# Mutational analysis of an antibody Fv designed against a YceI family protein

The target was a YceI family protein from Sphingobacteriaceae, or possibly one domain of it. The site lay on a largely polar surface of beta strands and neighbouring loops.

Target sequence: MNFWKIDPPHSAIHFKVKHMLIATVTGLFTKFKGTVESTNGANFEDSRAEISIETNSVYTNETYRDDHLRSPEFFDAEKFPNITFSSTSLIKTKNENHFLLSGNLTIKGITKEVKLTAIYGGSVEDNGQLKAGFEVTGTISRKAFDLTYNPLMEAGGMVVSENVDILANIELVKA

Starting Fv: VH: QVQLQESGPGLVKPSETLSLTCTVSGYSITSGGSQNWIRQPFGKGLEWMGYINAADIKSFNPSLKNRVTISRDTSKNQFSLKLSSVTAADTAVYYCARSEFQRGMDYWGQGTTVTVSS VL: DIQMTQSPSSLSASVGDRVTITCRASQDILKKLNWYQQKPGKAPKLLIYYADKLHSGVPSRFSGSGSGTDYTFTISSLQPEDIATYFCQQGFSPPLTFGGGTKLEIK

Computed backbone of the complex, before any changes:
């Protein structure tokens, strides 16, 4: 059995939404942890990934927006301190190093199966530690997780898209 | 030799918090795998309550409606269960167990009976 | 949540008989299915993991098979010490769930 941990300083979890249908707002979560258990060394096809993200670590480079995202009106980070993901499968596609990553994503206490694309970036040994890289992308619906804030009556305020694009760059260190 | 041993009060009053500790020897709880709590009412089936893995990532049975807390003390090689707001329905034998992905729960404690009664 | 339906709920057999217990998952669990033996007053003991792998120290009369949603546990020649309750369990995704158990008795 092979056990891997996310290396947070060399990893990043981002999201993107459209603002006013013309601009992209990019945010990230600055605190997270994760593990991968696999049955064969750097062969991740038969593995379990588990990720926990601290909800209050959301950052969009605007204090007012970040506070609103943490509030009960959106994430309600005090009541739901973690966003979590637990994988159920990682299946090779016809493209080399491309995988369909399926798993259960939980936001605000609501769990939904999501399907993401994972691209394996290879493995290297660095100072006696085996490391592996993944780029993970996908799209989720805000409504599916009861993230429905959209104050249309506040003309000139923020209008954000239904779909949220996820991009995670993950470095794993074999433990 | 791998051993897990449950400890804690055998009697808990309704509405209070059930608290159990599993003491582990023969492996480190930080070395991989997951540490599980399972319960079994007398003459009934097994119910998985949750686990905490070697990197402190936790998963809980949603049927327990956020009443479950699982934590660990790595300096003592122990992990713990708290179950809040207990009722008579929480009377059961409580087990701790180790698991690894695809390998099942290969080591179990002997179990400890907890009775919820006035 | 993945429901595990185990049958029969109880079973009587004679020493030397072939015993078969079945377990059905509510969805494909990709062979992430384990079997446990529990004797009265004792903790469960792992017998079979990953549908068909024999755990270390378990007698070869015990076996498992299956894939997808349908799994089978077999004792090829029942022995007196096999009196126990048997449980299946899926390890595919949390919450981890057990079958309802099969109580096995000797005639």

Residues are numbered sequentially along each chain, and antibody positions are marked heavy or light. All structures were predicted, and all binding outcomes were computed from them rather than measured. Each variant was made from, and compared with, the best design so far.

## 1. Heavy R103L and light K32L

The predicted consequence of heavy R103L with light K32L was a large loss of binding. Heavy R103, in CDR-H3, had only grazed target M1, while light K32, in CDR-L1, had formed a salt bridge with target D46. Leucine cannot form that bridge, but the variant had no reliable pose and the two effects could not be separated. The starting design was retained.

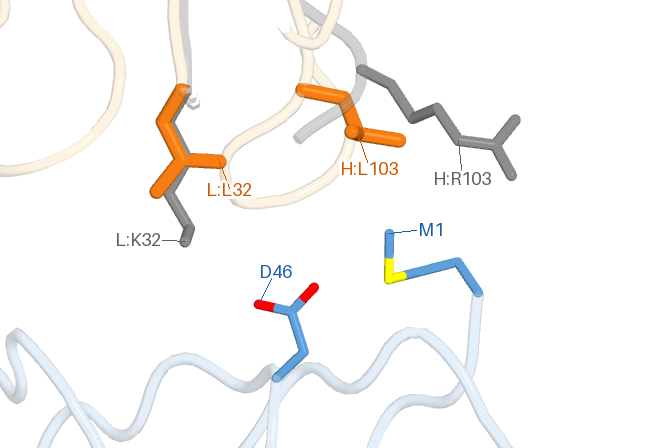
Heavy R103L and light K32L, overlaid on the earlier pose near target M1 and D46, with old side chains gray, new ones orange and target residues blue. Each close-up shows one of several predicted models, with close polar atoms joined by dashes; the text goes by what most predictions agree on, which may be fewer bonds.

## 2. Heavy F101G and light P94L

Introducing heavy F101G and light P94L gave tighter predicted binding. In CDR-H3, the phenylalanine had packed against target M1, E37, S47 and R48, whereas glycine made only light contact. Light L94, in CDR-L3, remained peripheral, like the proline.

Heavy Q102 exchanged its hydrogen bond to target D46 for one to the T88 backbone and packed against R48, and heavy G33 gained a backbone hydrogen bond to target E37. Removing the ring may have let CDR-H3 settle differently, although neither mutation was isolated. Both were carried forward.

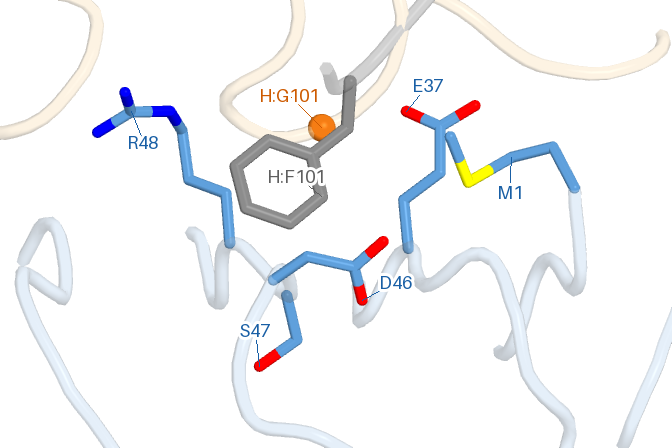
Heavy F101G beside target M1, E37, D46, S47 and R48.

## 3. Heavy G33D

Swapping in heavy G33D left the Fv a much weaker predicted binder, with no dependable pose. This CDR-H1 glycine had hydrogen-bonded through its backbone to target E37. Aspartate probably crowded that close approach or repelled the glutamate, and it was discarded.

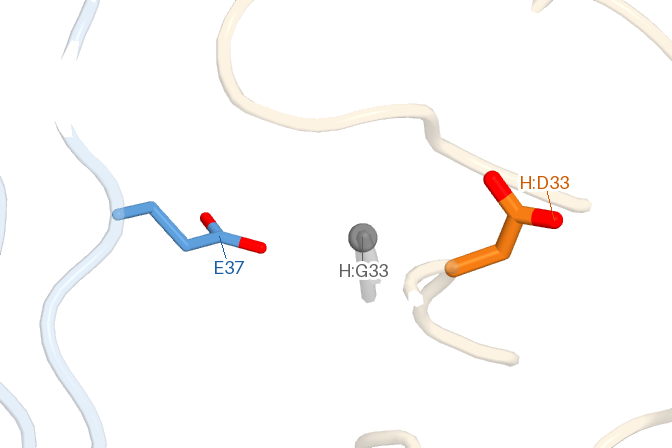
Heavy G33D beside target E37.

## 4. Heavy I57N

For the heavy I57N variant, predicted affinity declined sharply. The CDR-H2 isoleucine had packed against strand residues K33, G34 and E50 of the target. Asparagine is similar in size but polar, so the loss of a convincing pose suggested a need for hydrophobic packing here. Isoleucine was kept.

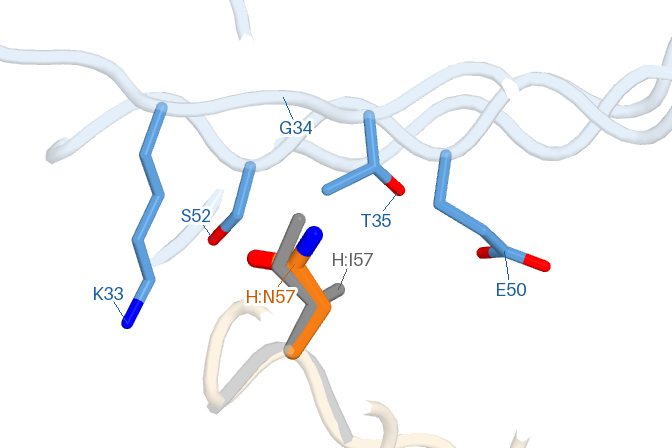
Heavy I57N, overlaid on the earlier pose near target K33, G34, T35, E50 and S52.

## 5. Heavy D56Y

Heavy D56Y resulted in a large predicted loss of binding. The CDR-H2 aspartate had held target K33 through a salt bridge and a backbone hydrogen bond. Tyrosine removed the charge and added bulk, either of which could explain why no reliable complex was modelled. Aspartate was kept.

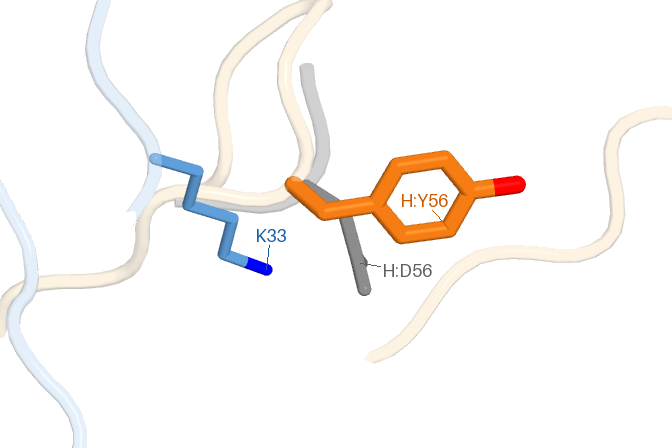
Heavy D56Y, overlaid on the earlier pose near target K33.

## 6. Heavy Q102R

With heavy Q102R, the models indicated tighter binding. Glutamine had packed against target R48 and hydrogen-bonded to the T88 backbone. Arginine retained these contacts, added packing on T88, and formed hydrogen bonds to S87 and to the backbones of S47 and S87. Its length and multiple donors apparently outweighed the nearby positive charge of target R48. The mutation was carried forward.

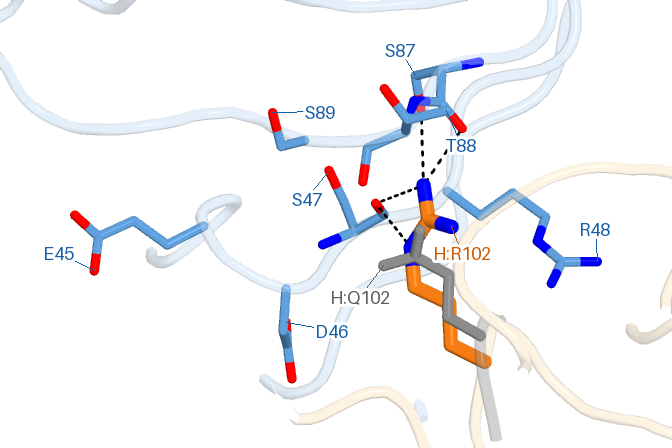
Heavy Q102R among target D46, S47, R48, S87 and T88.

## 7. Heavy G101F and heavy R102Q

Restoring the original CDR-H3 through heavy G101F and R102Q made the Fv a weaker predicted binder. Phenylalanine kept the backbone hydrogen bond that glycine had been making to target E37 and packed broadly, from M1 to R48. However, glutamine bonded to target D46 in place of the arginine's network, and heavy G33 lost its bond to E37. The extra packing evidently did not compensate, and the pair was discarded.

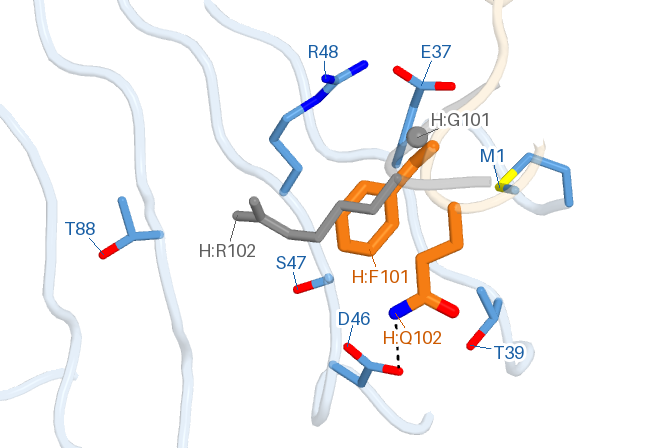
Heavy G101F and R102Q near target M1, E37, D46, S47, R48 and T88.

## 8. Light L94K

For the light L94K variant, predicted affinity held steady. Leucine had only skirted target R48, E50 and S86, whereas lysine formed a salt bridge with E50. Heavy S34 gained a hydrogen bond to target R48, but light G91 lost its bond to R48 and heavy R102 its bond to the T88 backbone. These changes may have cancelled out, and leucine was retained.

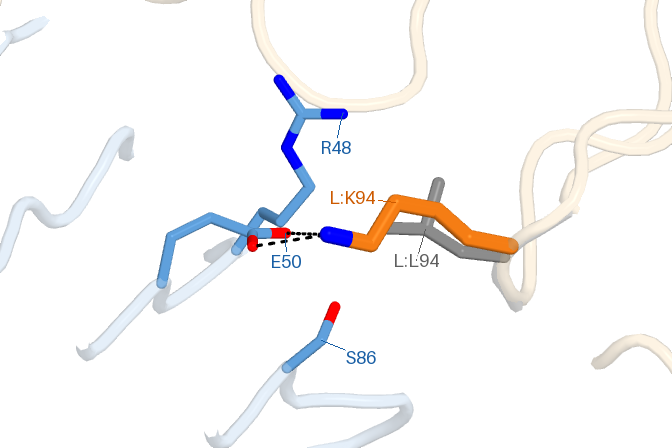
Light L94K near target R48, E50 and S86.

## 9. Light L30F and light L96P

Light L30F with light L96P made no clear difference to predicted binding. Light L30, in CDR-L1, had brushed target S89, and light L96, in CDR-L3, had brushed R48. Neither replacement made a persistent contact. Elsewhere, some hydrogen bonds gave way while CDR-H2 gained packing. The leucines appeared to contribute little, and the design stayed unchanged.

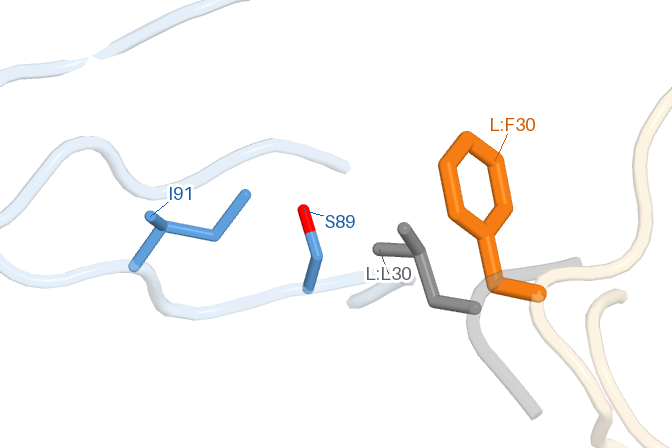
Light L30F near target S89 and I91.

## 10. Heavy R102L and light F92Y

When heavy R102L and light F92Y were introduced, predicted binding stayed level. Leucine gave up the arginine's hydrogen bonds and packed against target D46, while tyrosine, in CDR-L3, rested on T88 as phenylalanine had. Heavy I57 gained packing on target S52, and light K32 bonded to the T88 backbone. The new contacts may have offset the losses, so arginine was not indispensable in this pairing. Neither mutation was adopted.

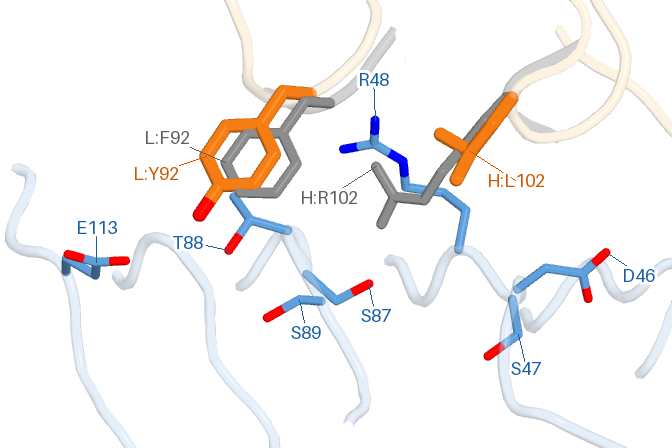
Heavy R102L and light F92Y near target D46, S47, R48, S87 and T88.

## 11. Heavy R102G

Swapping in heavy R102G left a weaker predicted binder. The arginine's packing and hydrogen bonds disappeared, and glycine made no lasting contact. Light K32 again bonded to the target T88 backbone, and heavy R103 moved from target M1 to T39. Together with the leucine variant, this suggested that heavy 102 benefited from a side chain able to reach the target. Arginine was kept.

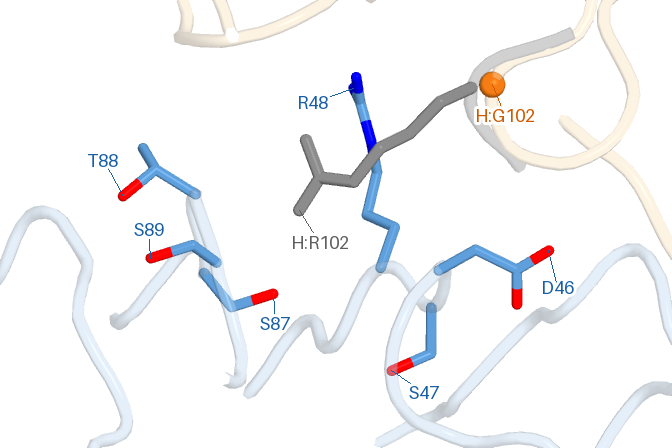
Heavy R102G near target D46, S47, R48, S87 and T88.

## 12. Heavy A55Y and heavy G101D

For the variant combining heavy A55Y and G101D, predicted affinity fell steeply, and no reliable pose emerged. The CDR-H2 alanine had lightly touched target F3, K5, K33 and T35, and the glycine backbone had bonded to E37. Tyrosine may have been too large, or aspartate may have been repelled by E37. The causes were not separated, and both mutations were discarded.

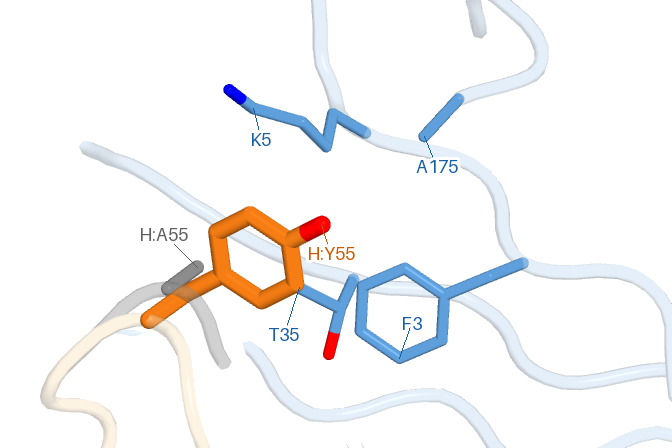
Heavy A55Y near target F3, K5 and T35.

## 13. Light F92L

Light F92L had no appreciable consequence for predicted binding. Leucine packed against target T88 as phenylalanine had, although heavy R102 lost its bond to the T88 backbone. The contact seemed not to require an aromatic ring. Phenylalanine was retained.

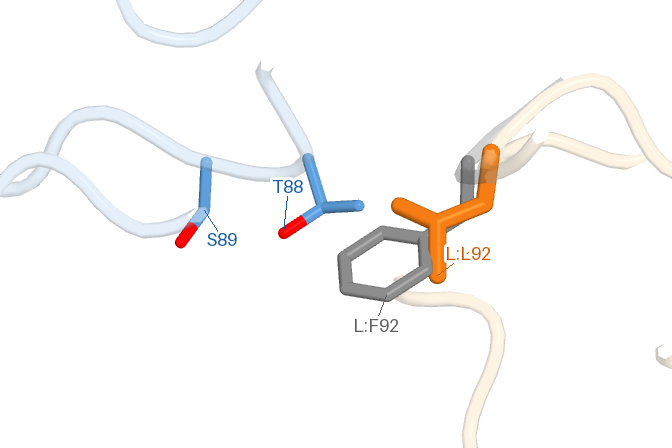
Light F92L near target T88 and S89.

## 14. Light K32D and light L96Y

Introducing light K32D and L96Y produced tighter predicted binding. Light K32 by then only grazed target D46, and aspartate instead formed a salt bridge with R48. Tyrosine turned the leucine's marginal contact with R48 into packing and a hydrogen bond. Heavy I57 and R102 also gained packing on target S52 and S47, respectively. An acid and a polar aromatic ring both complement arginine, which plausibly explained the gain, although their shares were unknown. Both were carried forward.

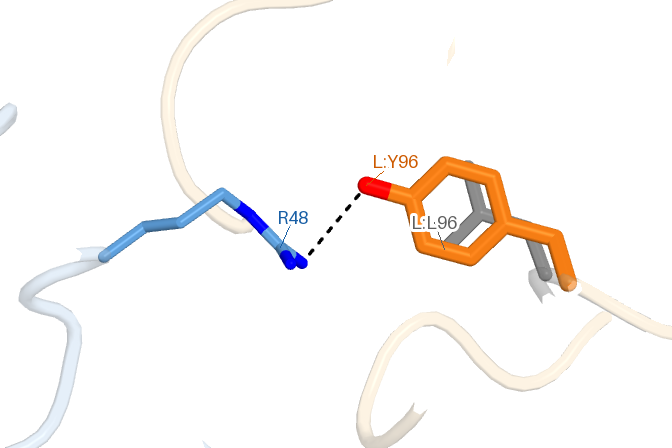
Light L96Y beside target R48.

## 15. Heavy R102Y and heavy R103K

Substituting heavy R102Y and R103K made the Fv a far weaker predicted binder, without a credible pose. Heavy R102 had bridged target D46, S47 and R48 to S87 and T88, while heavy R103 had packed on M1. A rigid ring may have fitted poorly at heavy 102, but an effect of the lysine could not be excluded. Both arginines were kept.

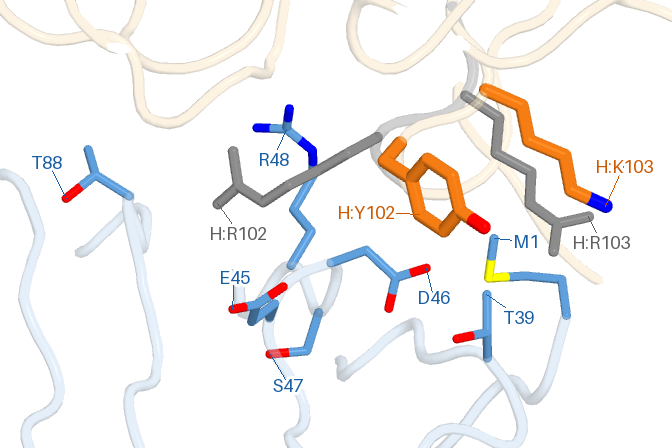
Heavy R102Y and R103K, overlaid on the earlier pose near target M1, D46, S47, R48 and T88.

## Best design and interface requirements

Variant 14 was the best design overall, with a confidently modelled interface and far stronger predicted binding than the start. It carried heavy F101G and Q102R, and light K32D, P94L and L96Y.

Final Fv: VH: QVQLQESGPGLVKPSETLSLTCTVSGYSITSGGSQNWIRQPFGKGLEWMGYINAADIKSFNPSLKNRVTISRDTSKNQFSLKLSSVTAADTAVYYCARSEGRRGMDYWGQGTTVTVSS VL: DIQMTQSPSSLSASVGDRVTITCRASQDILKDLNWYQQKPGKAPKLLIYYADKLHSGVPSRFSGSGSGTDYTFTISSLQPEDIATYFCQQGFSLPYTFGGGTKLEIK

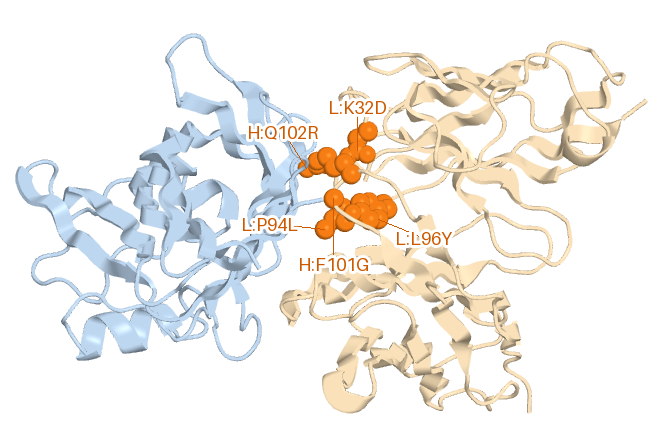
The final complex, with the target pale blue, the Fv pale orange and side chains that differ from the start as orange spheres.

The predictions favored an interface anchored around target K33 and R48. At K33, they favored an acidic heavy D56 beside a hydrophobic heavy I57, with heavy Y51 and N53 hydrogen-bonding to nearby target E50 and T35. At R48, they favored the acidic light D32 together with the aromatic light Y96, supported by backbone bonds from light G91 and heavy G101.

Heavy 102 was best served by a side chain that reached the target, with arginine linking S47 to S87 and T88. Glycine suited heavy 33, next to target E37. Light 92 accepted aromatic or aliphatic packing on target T88, and light 30 and 94 appeared tolerant.

The models argued against aspartate at heavy 33, tyrosine at heavy 56, asparagine at heavy 57 and glycine at heavy 102. Heavy R103L with light K32L, heavy A55Y with G101D, and heavy R102Y with R103K were strongly disfavored, but were assessed only as pairs.